Our starting design is a minibinder of 83 residues, and its target is the catalytic subunit of molybdopterin synthase. Every structure and binding effect I describe comes from a prediction model, with no laboratory test behind it.

Target: MSVRVQTEDFDVGVESRALQADSVGGIALFVGTVRGLSSDNGVTAMTLEHYPGMTEGELERIEADAMDRWPLERVTIIHRVGRLLAGEQIVLVATASAHRQAAFDAAQFIMDFLKTDAPFWKAEERDGKTSWVEARDSDTAARDKWHDDSASPSRSGSGD

Starting design: HFTERQYREAGARVYREIQRQHAKPEVSEEVRAYLKALGKQAQMARSEKQFRELLAATEALAAQGHPVYLPIIELVEEILAAR

Predicted complex (target, then binder):
């Protein structure tokens, strides 16, 4: 299984092909990117800091939780750190399963927990000025849906 | 009493509160560094003992007069009271 935290960019096509196998019927991919002009504040770059070692451990825990919930063949999580320009790739979550719905649900689960549990610090640049971004309540709510007793697609069907 | 998972989730709550204080524009770089150190400790906390250590560390910094630590102290105290 592959969890990487790195400054270098990644190639989505290379990573997707690495997950192909005879037992795989679906690969779900999520790519997060730096939003620039779509933000009201005109973000030109962001800088991501983290705690080396700890970040990888948290991503590995999230991956393991996803593997326990869904019948996944493989998972890839790549998260970039350092200074990223508007439009650049930030994160890849790729999930491979025999079952399409499991791949999609697992990718969403991983992203929802990554946004709240991975210990990133984010600064944004606008017009040459840097400001730090605080935590958002909407990210917590998205993660917490996986803890609720809802019967919808946030569950794998494994029975509680 | 909290499980280890409940402590991890509580630590994530404290980490998010630390981020809110860290993002304040009036915070000096020195205070940002202390807040980041507290954030690491909050993310590592898995037991009552570790939360009491986090509380003590935050109180020691608050004694230097920076008000940003007070909401963090209140949250850790709430967690310890709820366990």
């Amino acid at each position: 299984m592959s969890v990487r935290v790195q400054t270098e960019d990644f190639d989505v096509g290379v990573e997707s092909r690495a997950l192909q196998a005879d037992s795989v019927g679906g690969i779900a991919l999520f790519v997060g990117t730096v939003r620039g002009l779509s933000s009201d504040n005109g973000v030109t770059a962001m800088t991501l800091e983290h705690y080396p070692g700890m970040t990888e451990g948290e991503l590995e825990r999230i991956e393991a939780d996803a593997m326990d919930r869904w019948p996944l063949e493989r998972v890839t999580i790549i998260h970039r750190v350092g200074r990223l320009l508007a439009g650049e790739q930030i994160v890849l979550v790729a999930t491979a399963s025999a079952h399409r719905q499991a791949a999609f649900d697992a990718a969403q689960f991983i992203m929802d927990f990554l946004k709240t549990d991975a210990p990133f610090w984010k600064a944004e640049e606008r017009d040459g000025k840097t400001s730090w971004v605080e935590a958002r309540d909407s990210d917590t709510a998205a993660r917490d849906k996986w803890h609720d007793d809802s019967a919808s697609p946030s569950r794998s069907g494994s029975g509680d | 009493h909290f499980t280890e998972r409940q402590y991890r989730e509580a630590g994530a709550r404290v980490y998010r509160e630390i981020q809110r204080q860290h993002a304040k524009p009036e915070v000096s770089e020195e205070v940002r560094a202390y807040l980041k150190a507290l954030g690491k400790q909050a993310q590592m906390a898995r037991s009552e003992k570790q939360f009491r250590e986090l509380l003590a560390a935050t109180e020691a910094l608050a004694a230097q007069g920076h008000p940003v630590y007070l909401p963090i102290i209140e949250l850790v105290e709430e967690i310890l009271a709820a366990r």

The binder rests on two helices. From the first, Y15, Q19 and H22 gather around the target's W121. From the second, K36 and K40 hold target Y51, while Q43 and M44 cover target M54. Charged residues border this largely hydrophobic patch.

## Round 1: K36Y and G39Y

We begin in the second helix. K36 pairs with target E49 and touches its Y51 and W121, while G39 grazes that Y51. Carrying both tyrosines, the predicted complex appears far less stable than the start. No reliable pose emerges, so crowding by the new rings is only a guess.

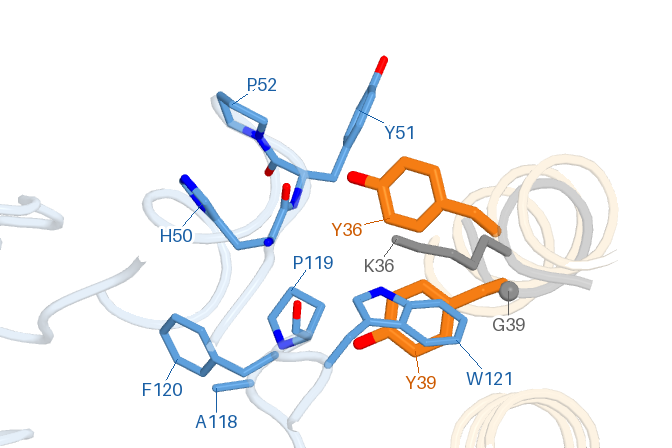
K36Y and G39Y near target Y51, P119 and W121, with old side chains gray, new ones orange and target residues blue. In every panel, a dashed line is a polar contact in that particular model; the text follows the consensus of the predictions, so the two can differ.

## Round 2: R8E and K36I

R8, in the first helix, lies against the like-charged target R61, and K36 supplies the salt bridge to target E49. This variant's predicted grip loosens sharply, and its placement is uncertain. Losing the bridge may outweigh any relief from repulsion.

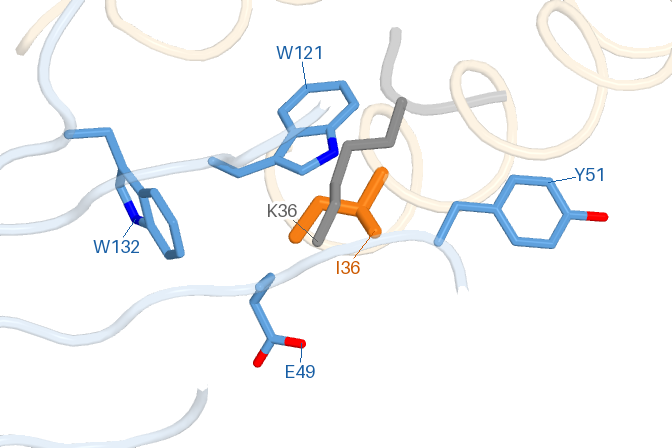
K36I beside target E49, Y51, W121 and W132.

## Round 3: E9L and H22V

In the first helix, E9 brushes target H147, and H22 rests on target W121 and W132. Predicted affinity after these substitutions stands below that of the start. L9 finds no lasting partner, while V22 keeps both tryptophans and neighbors gain packing, so the contacts don't explain the drop.

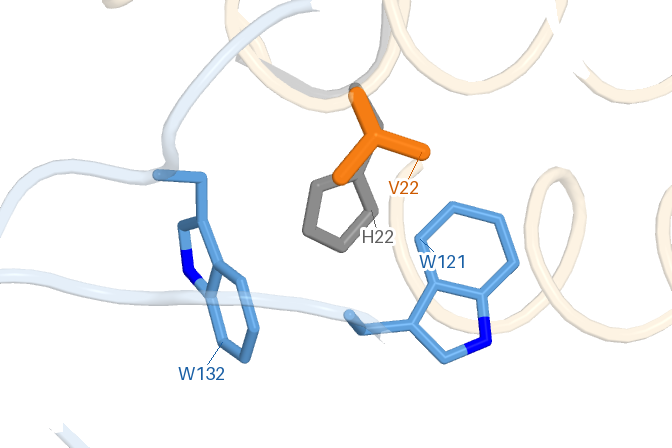
H22V beside target W121 and W132.

## Round 4: R5K

R5, early in the first helix, only skims target H147. With lysine there, the modelled complex appears about as stable as before. K5 makes no persistent contact, suggesting a peripheral position.

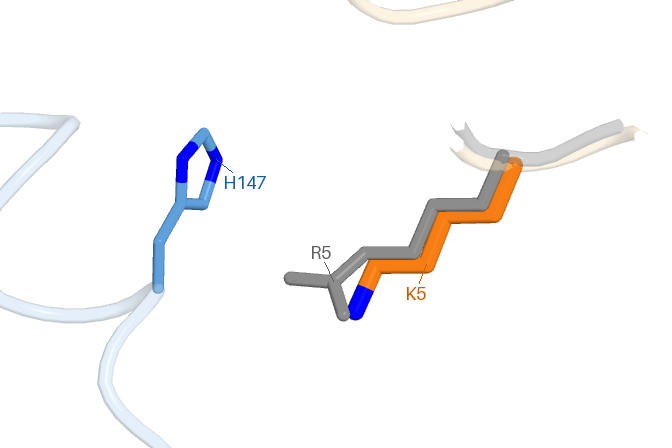
R5K near target H147.

## Round 5: R8Y

Back to R8 and its positive neighbor, target R61. The predicted grip of the R8Y variant neither tightens nor loosens appreciably. Tyrosine hydrogen-bonds to target E58 and D117, perhaps merely replacing bonds to water. The start remains our working design.

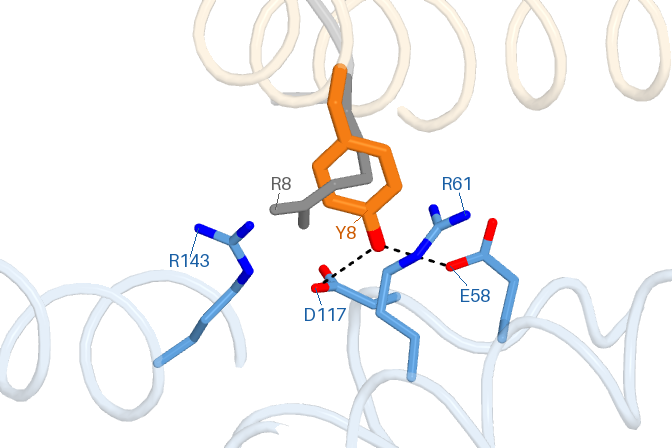
R8Y among target E58, R61 and D117.

## Round 6: Q43M

Q43, in the second helix, touches target M54 and P119 and hydrogen-bonds to the backbone of target D117. Predicted affinity after Q43M stands far above that of the working design. Methionine gives up the hydrogen bond and nestles against target M54, E58 and P119. A flexible, nonpolar chain probably suits this greasy spot better than an amide. We keep it.

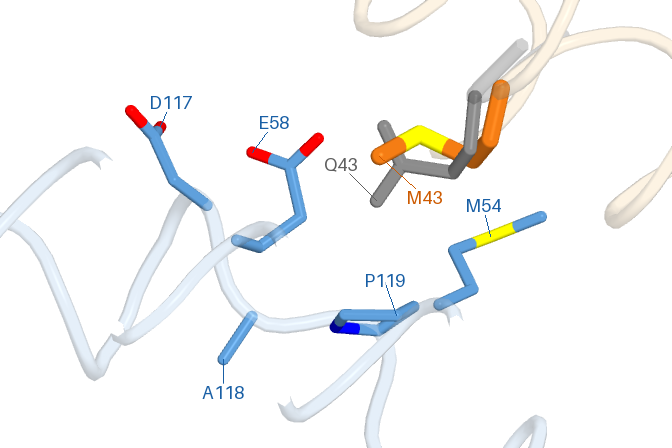
Q43M among target M54, E58, D117 and P119.

## Round 7: K36I and K40L

K36 pairs with target E49, and K40, one turn along, lies across target Y51 and M54. Carrying both substitutions, the computed complex appears much less stable than the working design. Hydrophobic packing and the backbone hydrogen bonds to target Y51 survive. The salt bridge disappears, a plausible cost, though we can't separate the two changes.

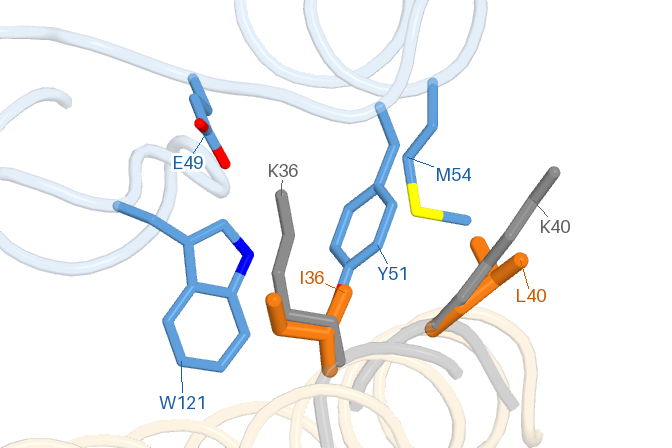
K36I and K40L beside target E49, Y51, M54 and W121.

## Round 8: K40E

Now K40 alone reverses its charge over target Y51 and M54. The expected grip is essentially unchanged. E40 leaves target M54 but retains its packing and backbone bond with target Y51, so charge seems secondary here. Lysine stays for now.

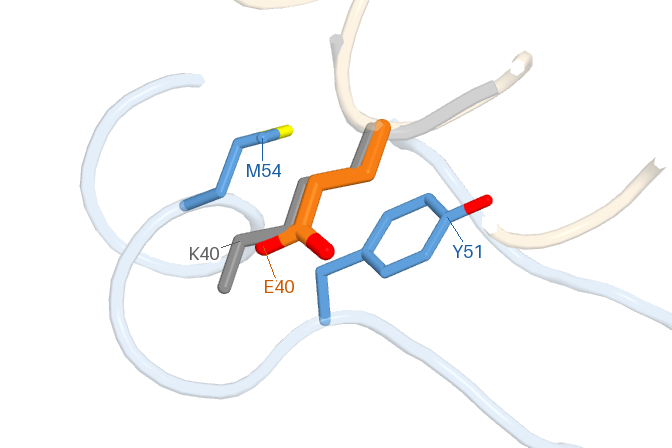
K40E beside target Y51 and M54.

## Round 9: R8Q and H22I

R8 adjoins target R61, and H22 spans the target's two tryptophans. Computed affinity after this pair stands far below that of the working design. Q8 hydrogen-bonds to target E58 and new salt bridges form elsewhere, but I22 and A23 both lose target W132. Uncovering that ring may be the problem.

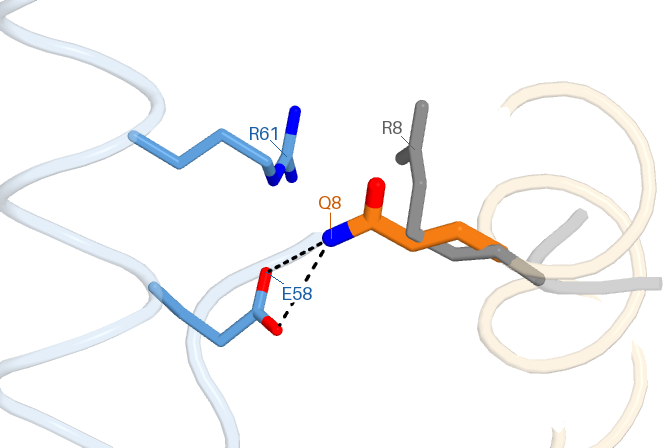
R8Q beside target E58 and R61.

## Round 10: R32F and R46P

R32, in the second helix, leans on target W132, while R46, in the following loop, now scarcely reaches target E58. With both replaced, the predicted complex appears far less stable. There is no trustworthy pose to interpret, although proline could distort the loop.

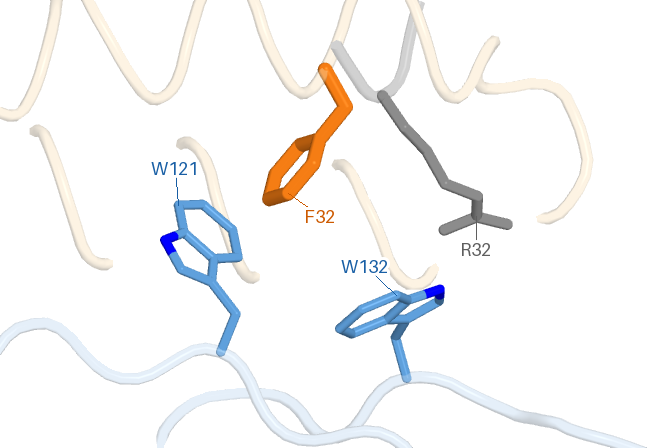
R32F, overlaid on the earlier design's pose, near target W121 and W132.

## Round 11: T3S and A12K

Neither T3, in the opening loop, nor A12, in the first helix, steadily touches the target. This variant's modelled grip tightens. S3 remains free, but K12 forms a salt bridge with target D117, despite approaching target R143, which now pairs with the binder's E9. That charge network is the likelier explanation, and both substitutions go forward.

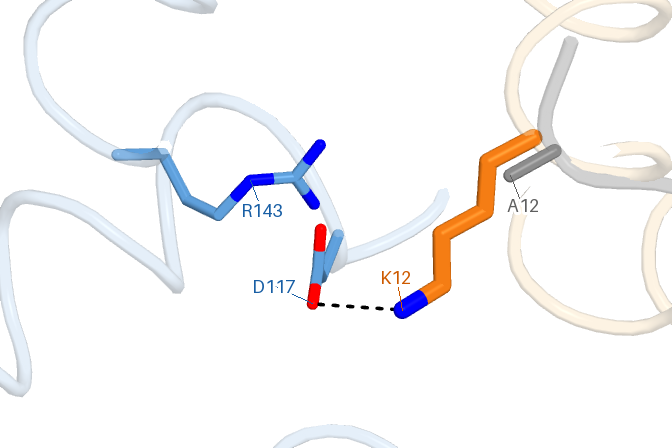
A12K beside target D117 and R143.

## Round 12: A23Y and R32L

A23 and R32 meet target W132 from different helices, and A23 also touches target E134. Expected affinity afterward stands far below that of the working design. Yet both positions keep target W132, and Y23 adds hydrogen bonds to the backbone of target V133 and A135. R16 slips off target A135, but the contacts offer no clear explanation.

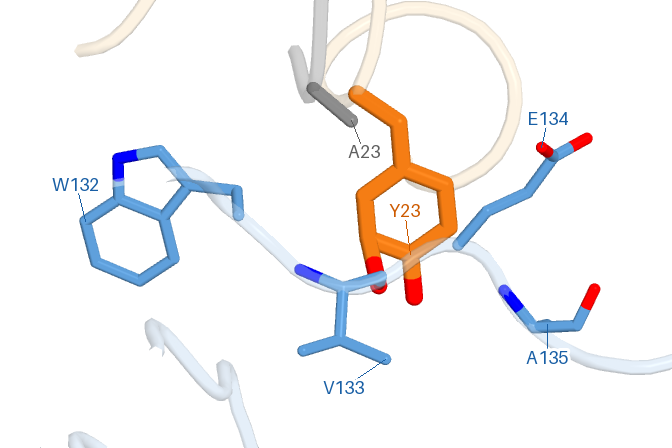
A23Y along target W132, V133, E134 and A135.

## Round 13: Y15F and K40E

Y15 sits on target P119 and W121 and hydrogen-bonds to the backbone of target F120. K40 covers target Y51 and M54. Carrying both substitutions, the modelled complex appears more stable. F15 trades the hydrogen bond for contact with target Y51, E40 holds that same ring, and R20 pairs with target D137. K40E alone was neutral in an earlier design, which hints that the less polar ring helps. We keep both.

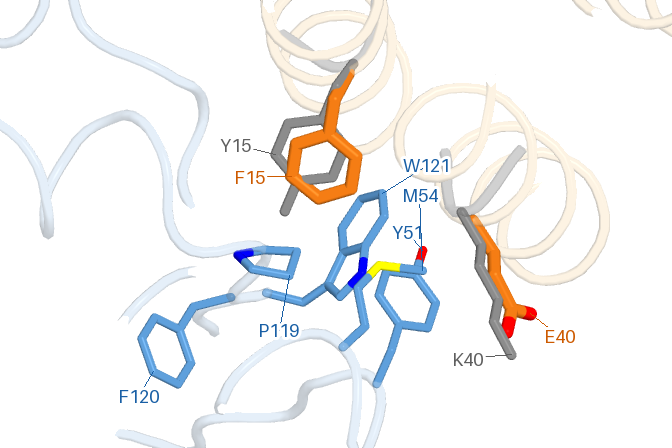
Y15F and K40E among target Y51, M54, P119 and W121.

## Round 14: F15V and R20N

F15 now touches target Y51, P119 and W121, while R20, further along the first helix, bridges to target D137. The predicted grip of this variant loosens greatly. V15 has no steady contact, probably being too short, and N20 exchanges the salt bridge for a hydrogen bond to the backbone of target A135. Either loss could matter.

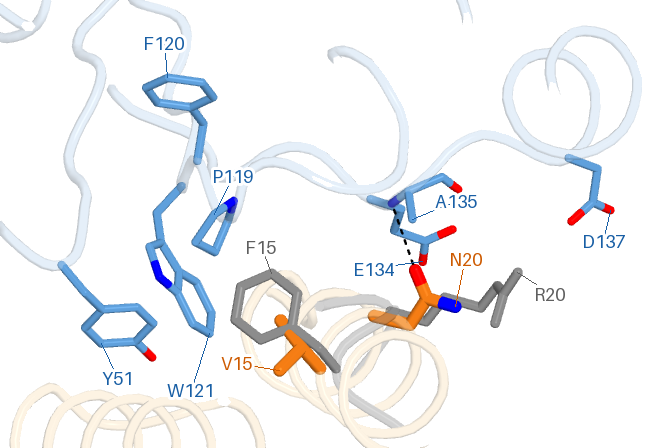
F15V and R20N with target Y51, P119, W121, A135 and D137.

## Round 15: Q19K and M43E

Q19 touches target W121 and bonds to the backbone of target F120, while M43 lies against target M54, E58 and P119. Modelled affinity after these substitutions stands below that of the working design. K19 preserves its contacts, but E43 puts negative charge beside target E58, and K12 loses its salt bridge. Repulsion at a mostly nonpolar site plausibly contributes.

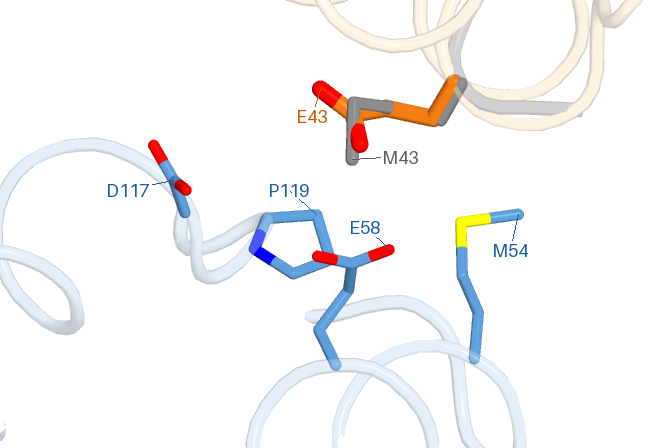
M43E among target M54, E58, D117 and P119.

## Round 16: F15L and G39M

F15 occupies the patch formed by target Y51, P119 and W121, with G39 at its edge. With both substituted, the computed complex appears far less stable. M39 takes over that patch, and L15 touches target D117 instead. E40 loses its backbone bond and M43 loses target P119, suggesting that the added bulk displaces its neighbors.

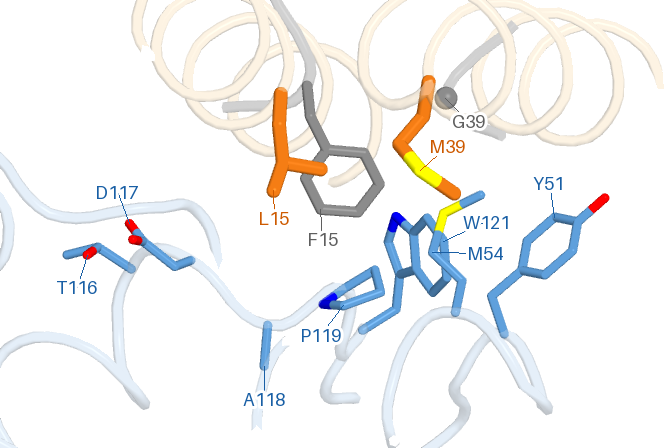
F15L and G39M among target Y51, M54, D117, P119 and W121.

## Round 17: R20K and H22D

R20 pairs with target D137, and H22 covers target W121 and W132. This variant's expected grip loosens sharply. K20 merely brushes target E134, while D22 and A23 lose target W132. The missing bridge and an acid beside aromatic rings may both hurt.

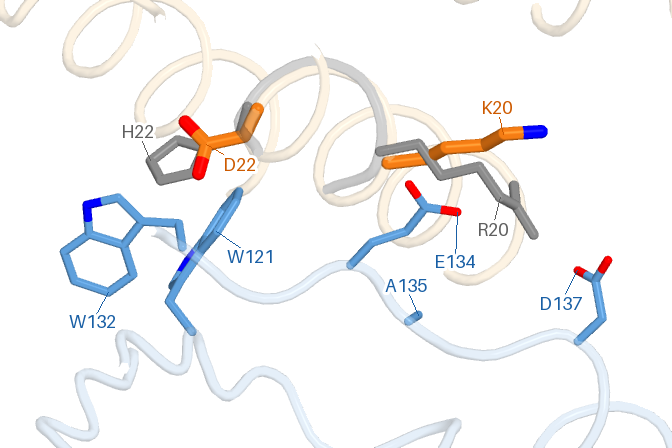
R20K and H22D near target W121, W132, E134 and D137.

## The resulting design

Our best design comes from round 13. It carries T3S, A12K, Y15F, K40E and Q43M, and is predicted to bind far better than the start, with a confidently modelled interface.

Final design: HFSERQYREAGKRVFREIQRQHAKPEVSEEVRAYLKALGEQAMMARSEKQFRELLAATEALAAQGHPVYLPIIELVEEILAAR

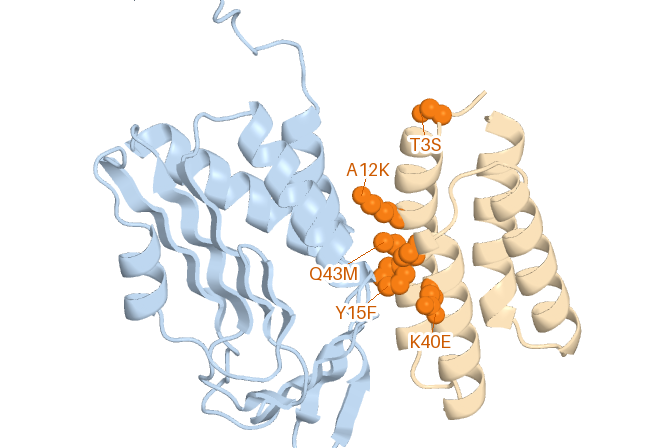
The final complex, with the target pale blue, the binder pale orange and the substituted side chains as orange spheres.

So what does this target want? The predictions favor nonpolar cover for its Y51, M54, P119 and W121, supplied by methionine at binder position 43, our clearest result, and probably phenylalanine at 15. They favor keeping H22, A23 and R32 around target W132. At the rim, they favor complementary charges: K12 for target D117, R20 for target D137 and K36 for target E49. Binder positions 5, 8 and 40 each tolerate the single substitution tried.

The warnings come from paired substitutions, so individual blame is uncertain. Still, the predictions argue against bulk at binder position 39, a smaller aliphatic residue at 15, an acid at 43, and replacing H22 or K36.